# Shaping a Minibinder Interface for a Roadblock/LAMTOR2 Domain

The surface covered by this binder lies on a Roadblock/LAMTOR2 domain-containing protein from a Chloroflexota bacterium. It combines an alanine-rich helical stretch, flanked by arginines at one end and a glutamate and glutamine at the other, with loops bearing acidic side chains and a phenylalanine. The binder is a 65-residue minibinder that presents its second and third helices to this surface.

Target sequence: MTTKLTELLRTFQASTPGVLGAGVISADGFAIASELPQSVEERRVAAMAAAMLALGEQTTTEFEHGRLKRVFIEGTDGYTIIMSVGTEAVLSVVARKDAKLGLVFLQMERTAQALREAMA

Starting binder sequence: DERERYGEAIVRVLRRRGDPDIAFPVPIIWPRAMRRKSAEELRELAERWLSQLGVSLEEALELLR

Predicted complex (target, then binder):
């Protein structure tokens, strides 16, 4: 399973210019599979992604927006995006500022669906 | 509440023996886990978190004293 998830992450990166790294992270704060830059601490990324999922879900519930689709964080020099993979995992992506966000979102949706199927 | 104690134990160990910057997200994650998991599942989750730090759940609970 982990090898398949890693292959899906690599395919995502290869098809999506501007992606610096990606990971599949459990809702409980553990990395399941990752293709992250060496400069990042995987444990911190995993914990932060799970916290963003929890807060995102609370936000969509509070405002009756339905199920969480994605959390998008824009910094001055890049993006972090998470997207739900079922109820117990997220796809977390780090991208450069010059990434084409429409393509990133589209490829994330496709990748999240493939991840759901691989993890079922 | 036993389930809340598990979350507190994880945070305490991360702050004392682990990475305090990782401890910050746990109070955010743990309420979601409590809504979705049984007490036994929460115990197993706490053990998993703590095992990454080389600490048993019993040891961690003693640190709450």

All structures and outcomes here are computed, and none rests on a binding measurement. Each candidate is made from, and compared with, the template, meaning the best design so far.

## 1. Candidate I22V, R35F

Given I22V and R35F, the model expects diminished binding, and the template is kept. In the binder's second helix, Val22 rests against target Arg43 and Arg44 as isoleucine does. Binder Arg35 only grazes target Gln58, and Phe35 has no lasting partner. These small contact changes do not explain the decline.

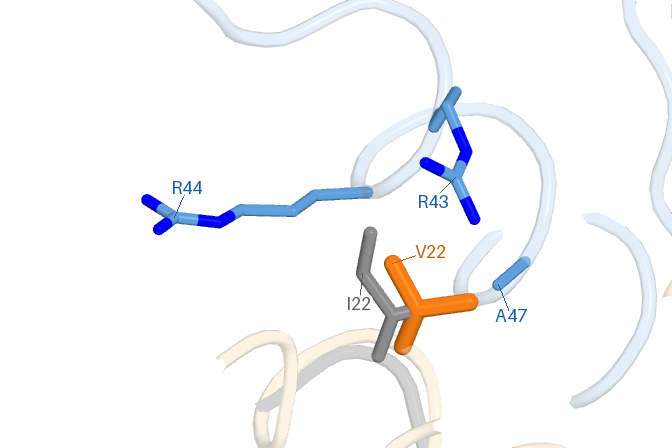
Binder mutation I22V, with the old side chain in gray, the new one in orange and target Arg43, Arg44 and Ala47 in blue. Throughout, dashed lines are the polar contacts of just the one model drawn; the text goes by what most predictions agree on, which may be fewer bonds.

## 2. Candidate I29F, R36F

Relative to the template, the candidate with I29F and R36F is predicted to bind about the same, and it is not adopted. Binder Phe29, on the second helix, covers the same patch as isoleucine: target Asp28, Ala47, Ala50 and Ala51. Target Glu88 loses its salt bridges to binder positions 36 and 32, while binder Pro25 and Arg32 gain packing against target Met48 and Glu57, respectively. Added packing may offset the lost charge pairing.

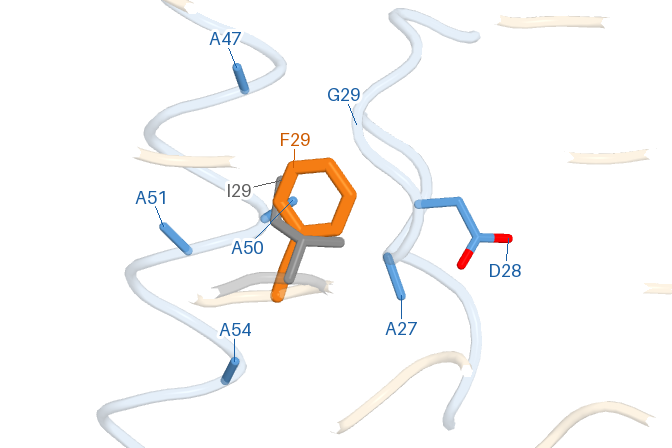
Binder mutation I29F beside target Asp28, Ala47, Ala50 and Ala51.

## 3. Candidate L45M, Q52G

With L45M and Q52G, the binder is predicted to grip the target better, and this candidate becomes the template. On the third helix, Met45 keeps leucine's contact with target Asp28 but leaves target Phe30, as does position 52 on becoming glycine. Binder Ile22 gains target Ala47, while binder Trp49 loses target Gly29. A flexible methionine and a smaller residue 52 may let the binder settle differently, though neither can be credited alone.

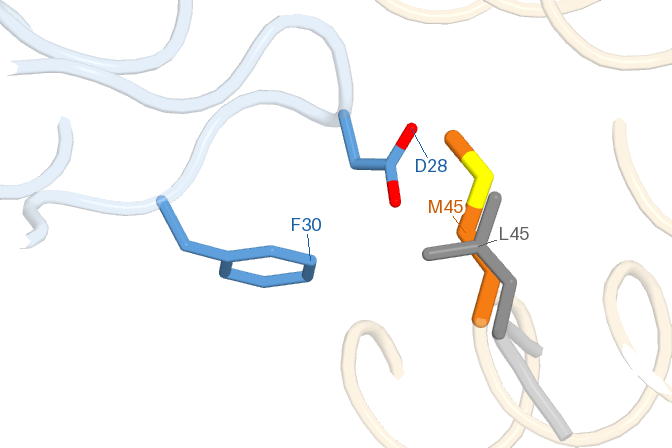
Binder mutation L45M beside target Asp28 and Phe30.

## 4. Candidate I22Y, R32I

Given I22Y and R32I, expected binding is greatly diminished, and no reliable bound arrangement emerges. In the template, which is retained, Arg32 pairs with target Glu57 and Glu88 and donates a hydrogen bond to the backbone of target Thr87. Isoleucine can do neither. Tyrosine may also be too bulky where binder Ile22 meets target Arg43, Arg44 and Ala47.

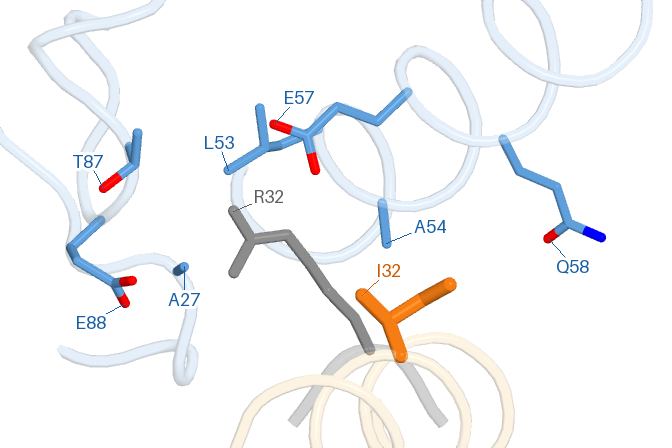
Binder mutation R32I with target Ala54, Glu57, Thr87 and Glu88.

## 5. Candidate I22M, R48L

The candidate carrying I22M and R48L is expected to bind about as well as the template, which stays. Binder Met22 still lies against target Arg43 and Arg44 but misses Ala47. Binder Asp21 loses its packing against target Arg44, and binder Asp19 nears the like charge of target Glu41. On the third helix, Leu48 meets target Phe30 as arginine does, suggesting that this contact does not require a charge.

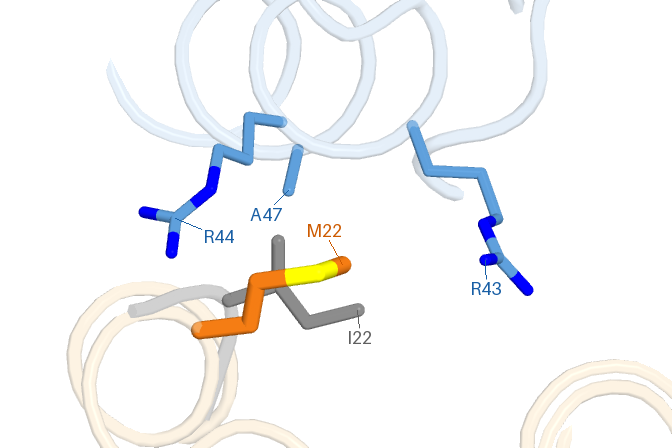
Binder mutation I22M near target Arg43, Arg44 and Ala47.

## 6. Candidate D19L, R48K

With D19L and R48K, the modelled grip is far weaker, and both mutations are dropped. Leucine at binder loop position 19 removes a salt bridge to target Arg44, and binder Asp21 also disengages from that arginine. Binder Lys48 preserves the contact with target Phe30. Lost charge pairing is the likelier cause, apparently outweighing new contacts from binder Ala23 to target Arg44 and from binder Trp49 to target Arg43.

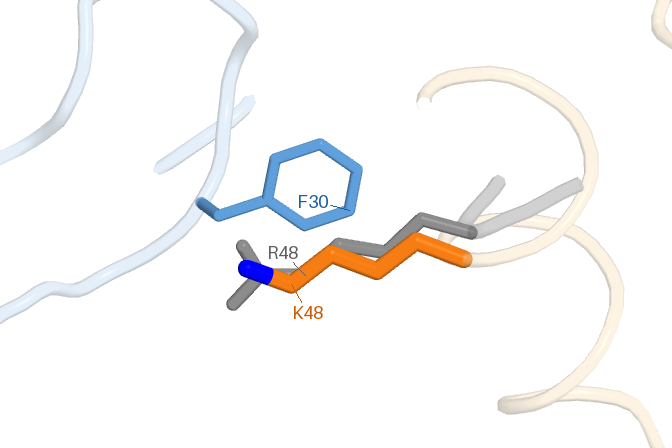
Binder mutation R48K next to target Phe30.

## 7. Candidate R36N, R48A

Given R36N and R48A, the model expects weaker binding, so the template stands. Binder Asn36, short and neutral, loses the salt bridge to target Glu88. Binder Ala48 still touches target Phe30 but offers the ring less surface. Either change could contribute, and unlike in candidate 2, no new packing accompanies the loss of Arg36.

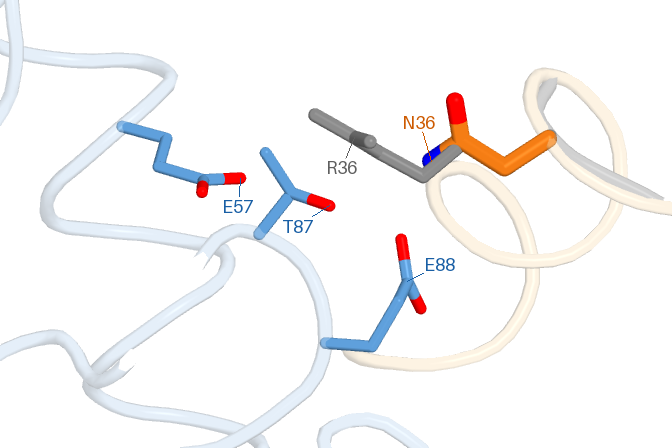
Binder mutation R36N near target Glu57, Thr87 and Glu88.

## 8. Candidate R48M, W49Y

Relative to the template, the candidate with R48M and W49Y is predicted to bind worse and is set aside. Both new residues still contact target Phe30, and Tyr49 keeps tryptophan's hydrogen bond to the backbone of target Asp28. Elsewhere, binder Ile22 loses target Ala47. The contacts explain little, although the larger indole may fill this site better than a phenol.

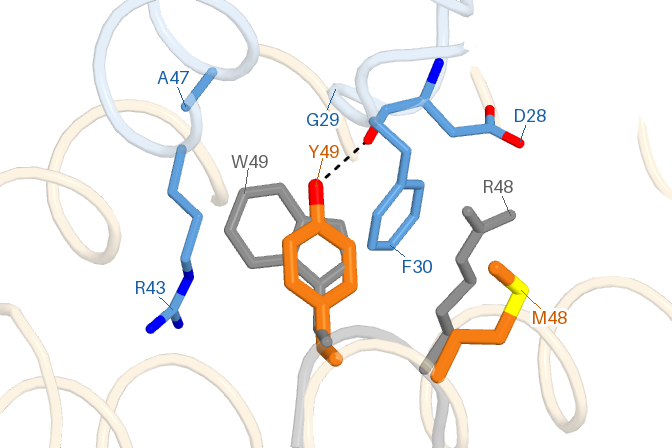
Binder mutations W49Y and R48M beside target Asp28, Gly29 and Phe30.

## 9. Candidate R32Q, R36K

With R32Q and R36K, the binder is predicted to hold the target less well, and the template is unchanged. Binder Gln32 retains only target Ala54, giving up arginine's salt bridges and its hydrogen bond to target Thr87. Binder Lys36 pairs with target Glu57 in place of Glu88. A neutral amide and a lysine appear to serve this acidic patch less well than the arginines.

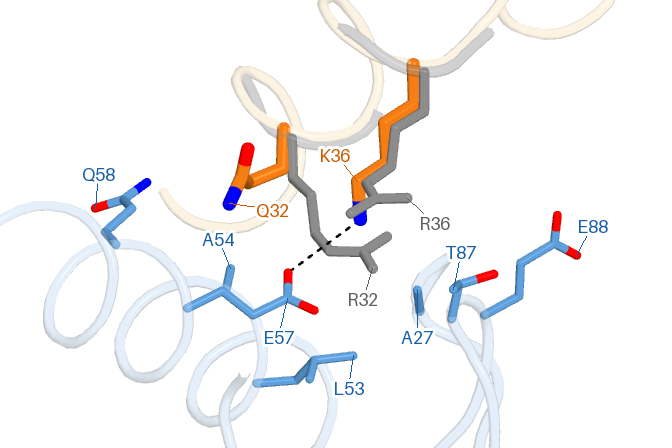
Binder mutations R32Q and R36K with target Ala54, Glu57, Thr87 and Glu88.

## 10. Candidate R36Q, M45R

Given R36Q and M45R, expected binding falls sharply, and neither is kept. The binder cannot be placed with confidence, so any explanation is tentative. Glutamine lacks the charge that pairs binder Arg36 with target Glu88. Arginine at position 45 might seem suited to target Asp28, but it may disturb the packing that methionine provides there.

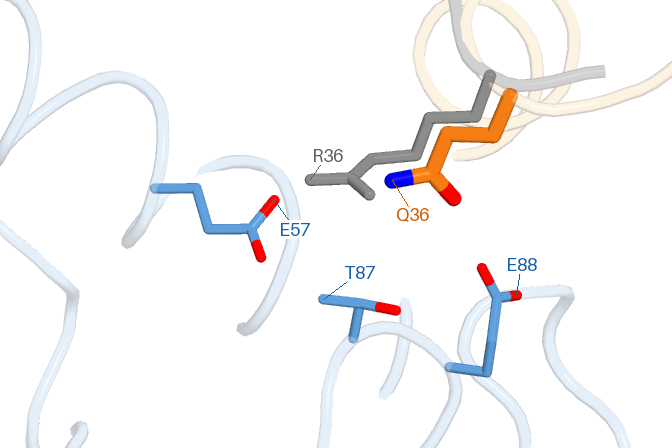
Binder mutation R36Q with target Glu57, Thr87 and Glu88.

## 11. Candidate I22T, P25D

The candidate with I22T and P25D is predicted to bind better than the template and replaces it. Binder Thr22 only brushes target Arg43, Arg44 and Ala47, against which isoleucine packs. Further along the second helix, Asp25 extends proline's contact with target Ala47 to Met48 and Ala51. Binder Asp19 gains a salt bridge to target Arg43, and binder Trp49 regains target Gly29. Polar residues near the target arginines, or removal of a helical proline, could account for the gain.

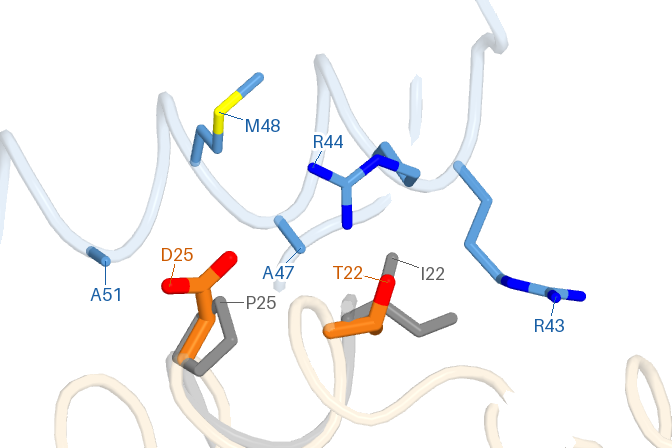
Binder mutations P25D and I22T near target Arg43, Arg44, Ala47, Met48 and Ala51.

## 12. Candidate I29F, R32E

With I29F and R32E, the computed grip is much poorer, and the pair is discarded. Binder Phe29 keeps most of isoleucine's contacts but loses target Ala51, while Glu32 has no stable partner. Since Phe29 is tolerated in candidate 2, suspicion falls on the charge reversal, which puts a carboxylate where arginine engages target Glu57 and Glu88.

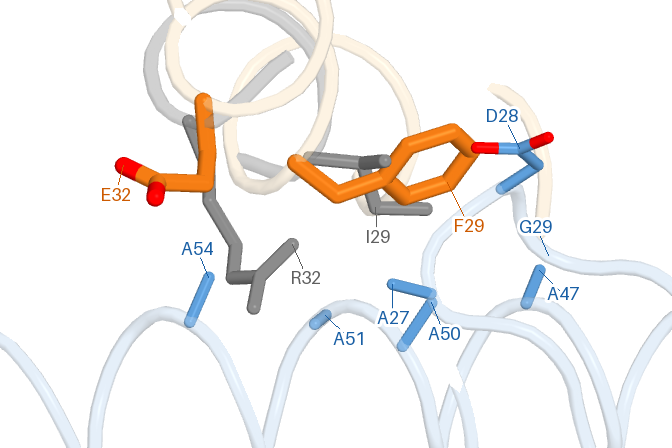
Binder mutations I29F and R32E with target Asp28, Ala47, Ala50, Ala51 and Ala54.

## 13. Candidate W49Y, L53I

Given W49Y and L53I, the model expects greatly reduced binding, and the template remains. Binder Tyr49 holds the hydrogen bond to target Asp28 and the contact with Phe30, but lacks tryptophan's reach to target Gly29 and Arg43. Binder Asp25 also loses target Met48. Binder residue 53 skims target Arg43 either way, although a β-branched isoleucine could unsettle the third helix.

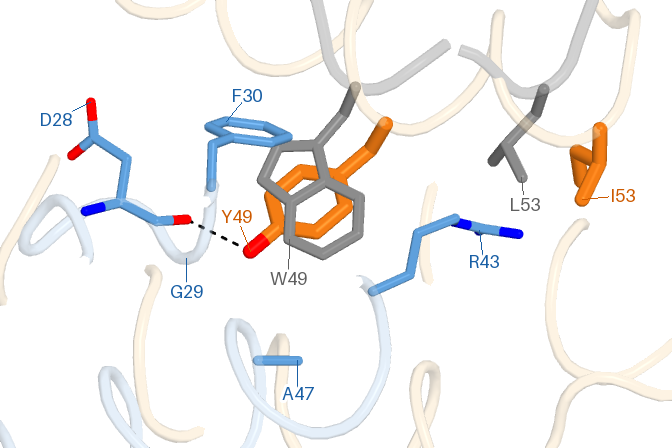
Binder mutations W49Y and L53I beside target Asp28, Gly29, Phe30 and Arg43.

## 14. Candidate D21R, I29V

Relative to the template, the candidate with D21R and I29V is expected to bind far worse and goes no further. Binder Asp21 lies against target Arg44, whereas Arg21 hydrogen-bonds to the backbone of target Gly29 and approaches the positive charge of target Arg43. The smaller Val29 loses target Ala47, and binder Trp49 slips off target Gly29. Repulsion and thinner packing may both contribute.

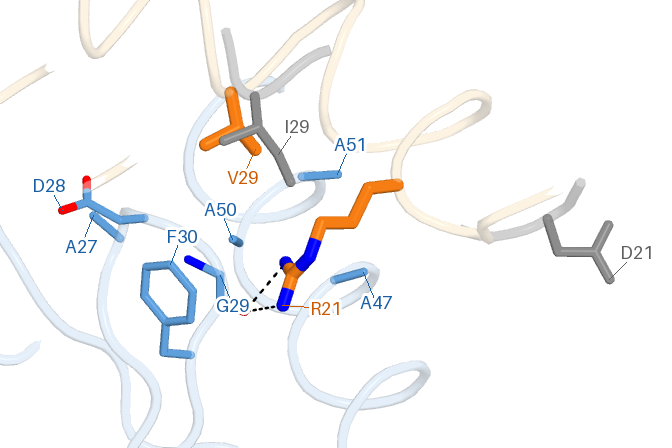
Binder mutations I29V and D21R near target Asp28, Gly29, Ala47, Ala50 and Ala51.

## 15. Candidate I10V, P31R

With I10V and P31R, the binder is predicted to grip more firmly, and both mutations enter the template. Position 10, in the first helix, makes no sustained target contact before or after. Nor does binder Pro31, but Arg31 reaches from the second helix to hydrogen-bond with target Gln58. Binder Asp25 meanwhile loses target Met48. The new bond and a more helix-friendly residue plausibly explain the gain, though Val10 may act within the fold.

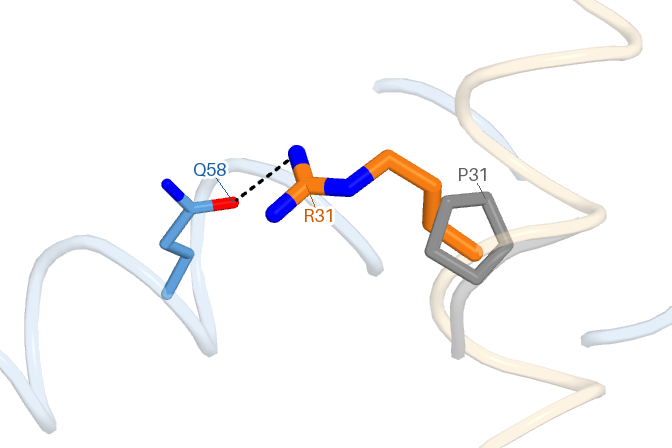
Binder mutation P31R next to target Gln58.

## 16. Candidate M45F, L53H

Given M45F and L53H, expected binding is severely diminished, and the template is kept. Binder Phe45 adds target Phe30 to methionine's contact with Asp28, and His53, like leucine, scarcely meets target Arg43. However, binder Trp49 loses its hydrogen bond to target Asp28 and its contact with Arg43, and binder Arg32 loses packing against target Glu57. The new rings may displace the tryptophan lying between them.

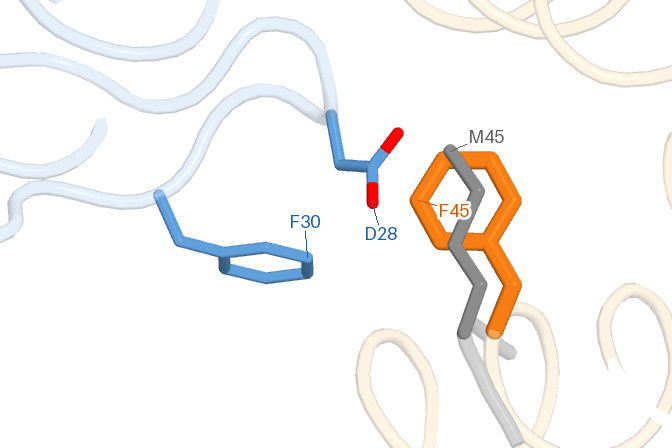
Binder mutation M45F beside target Asp28 and Phe30.

## 17. Candidate R32K, M45K

The candidate with R32K and M45K is predicted to bind much worse than the template and is not retained. Its position on the target is unresolved. Lys32 keeps the charge but lacks the guanidinium group suited to linking target Glu57, Thr87 and Glu88. Lys45 replaces methionine's nonpolar contact with target Asp28 by a charged side chain, as in candidate 10. Either mutation could be responsible.

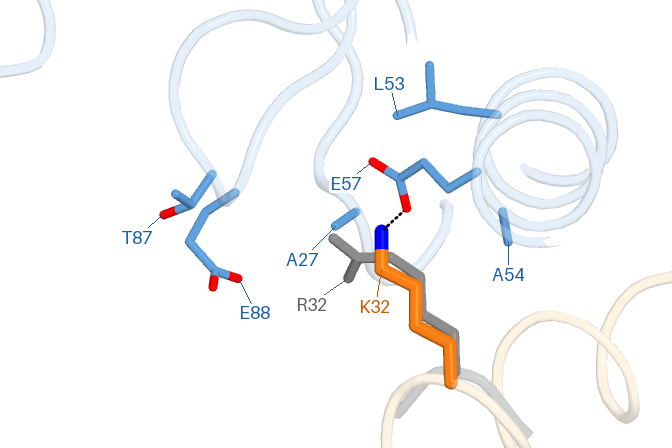
Binder mutation R32K with target Ala54, Glu57, Thr87 and Glu88.

## 18. Candidate L14D, L53P

With L14D and L53P, the predicted grip is far weaker, no dependable complex emerges, and the template stands. Both binder leucines make only glancing contact with target Arg43, so damage to the fold is the likelier explanation. Aspartate replaces a hydrophobic residue in the first helix, and proline removes a backbone hydrogen-bond donor from the third.

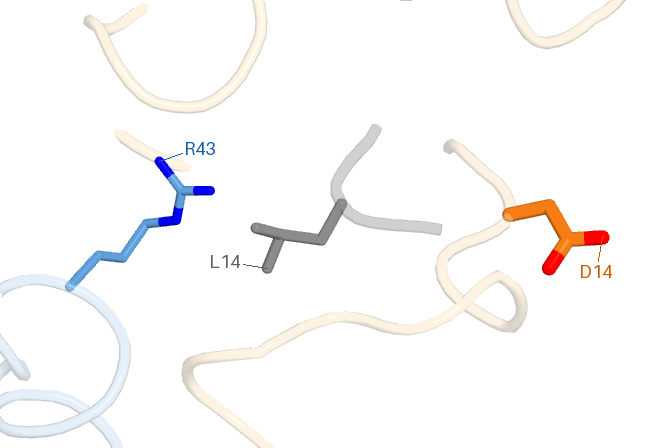
Binder mutation L14D near target Arg43, with the variant laid onto the template's pose.

## The final design and what the target favors

The best design is candidate 15, which carries I10V, I22T, P25D, P31R, L45M and Q52G. It is predicted to bind far better than the starting design, and its interface is modelled with confidence.

Final binder sequence: DERERYGEAVVRVLRRRGDPDTAFDVPIIWRRAMRRKSAEELREMAERWLSGLGVSLEEALELLR

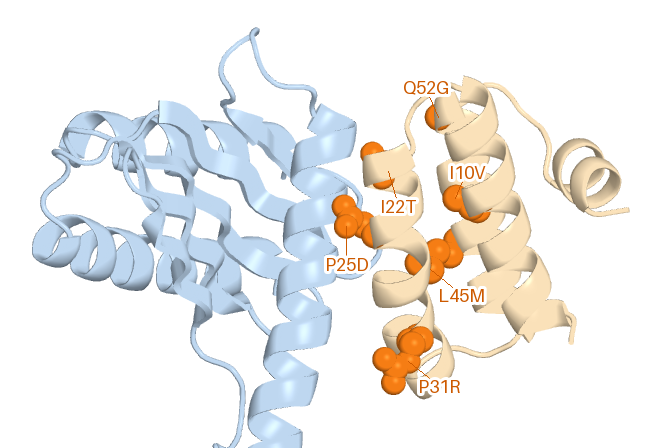
The whole final complex, with the target in pale blue, the binder in pale orange and side chains that differ from the start as orange spheres.

Because the mutations come in pairs, preferences at single positions remain inferences. The predictions favor a hydrophobic center, with binder Ile28 and Ile29 covering the target's helical alanines, flanked by complementary charges. Target Arg43 and Arg44 are best met by acidic or small polar residues, here binder Asp19, Asp21, Thr22 and Asp25. Target Glu57 and Glu88 favor arginine at binder position 32, supported by Arg36, while binder Arg31 hydrogen-bonds to target Gln58. Along the target loop from Asp28 to Phe30, the favored arrangement has binder Trp49 supplying a large ring and a hydrogen bond, Met45 and Arg48 adding packing, and Lys37 pairing with the aspartate.

The predictions disfavor candidates that replace binder Arg32 or Trp49, even conservatively, remove the acids at positions 19 or 21, or put a basic or aromatic residue at position 45. They also argue against disturbing binder Leu14 and Leu53, which hardly contact the target but may support the helices that do.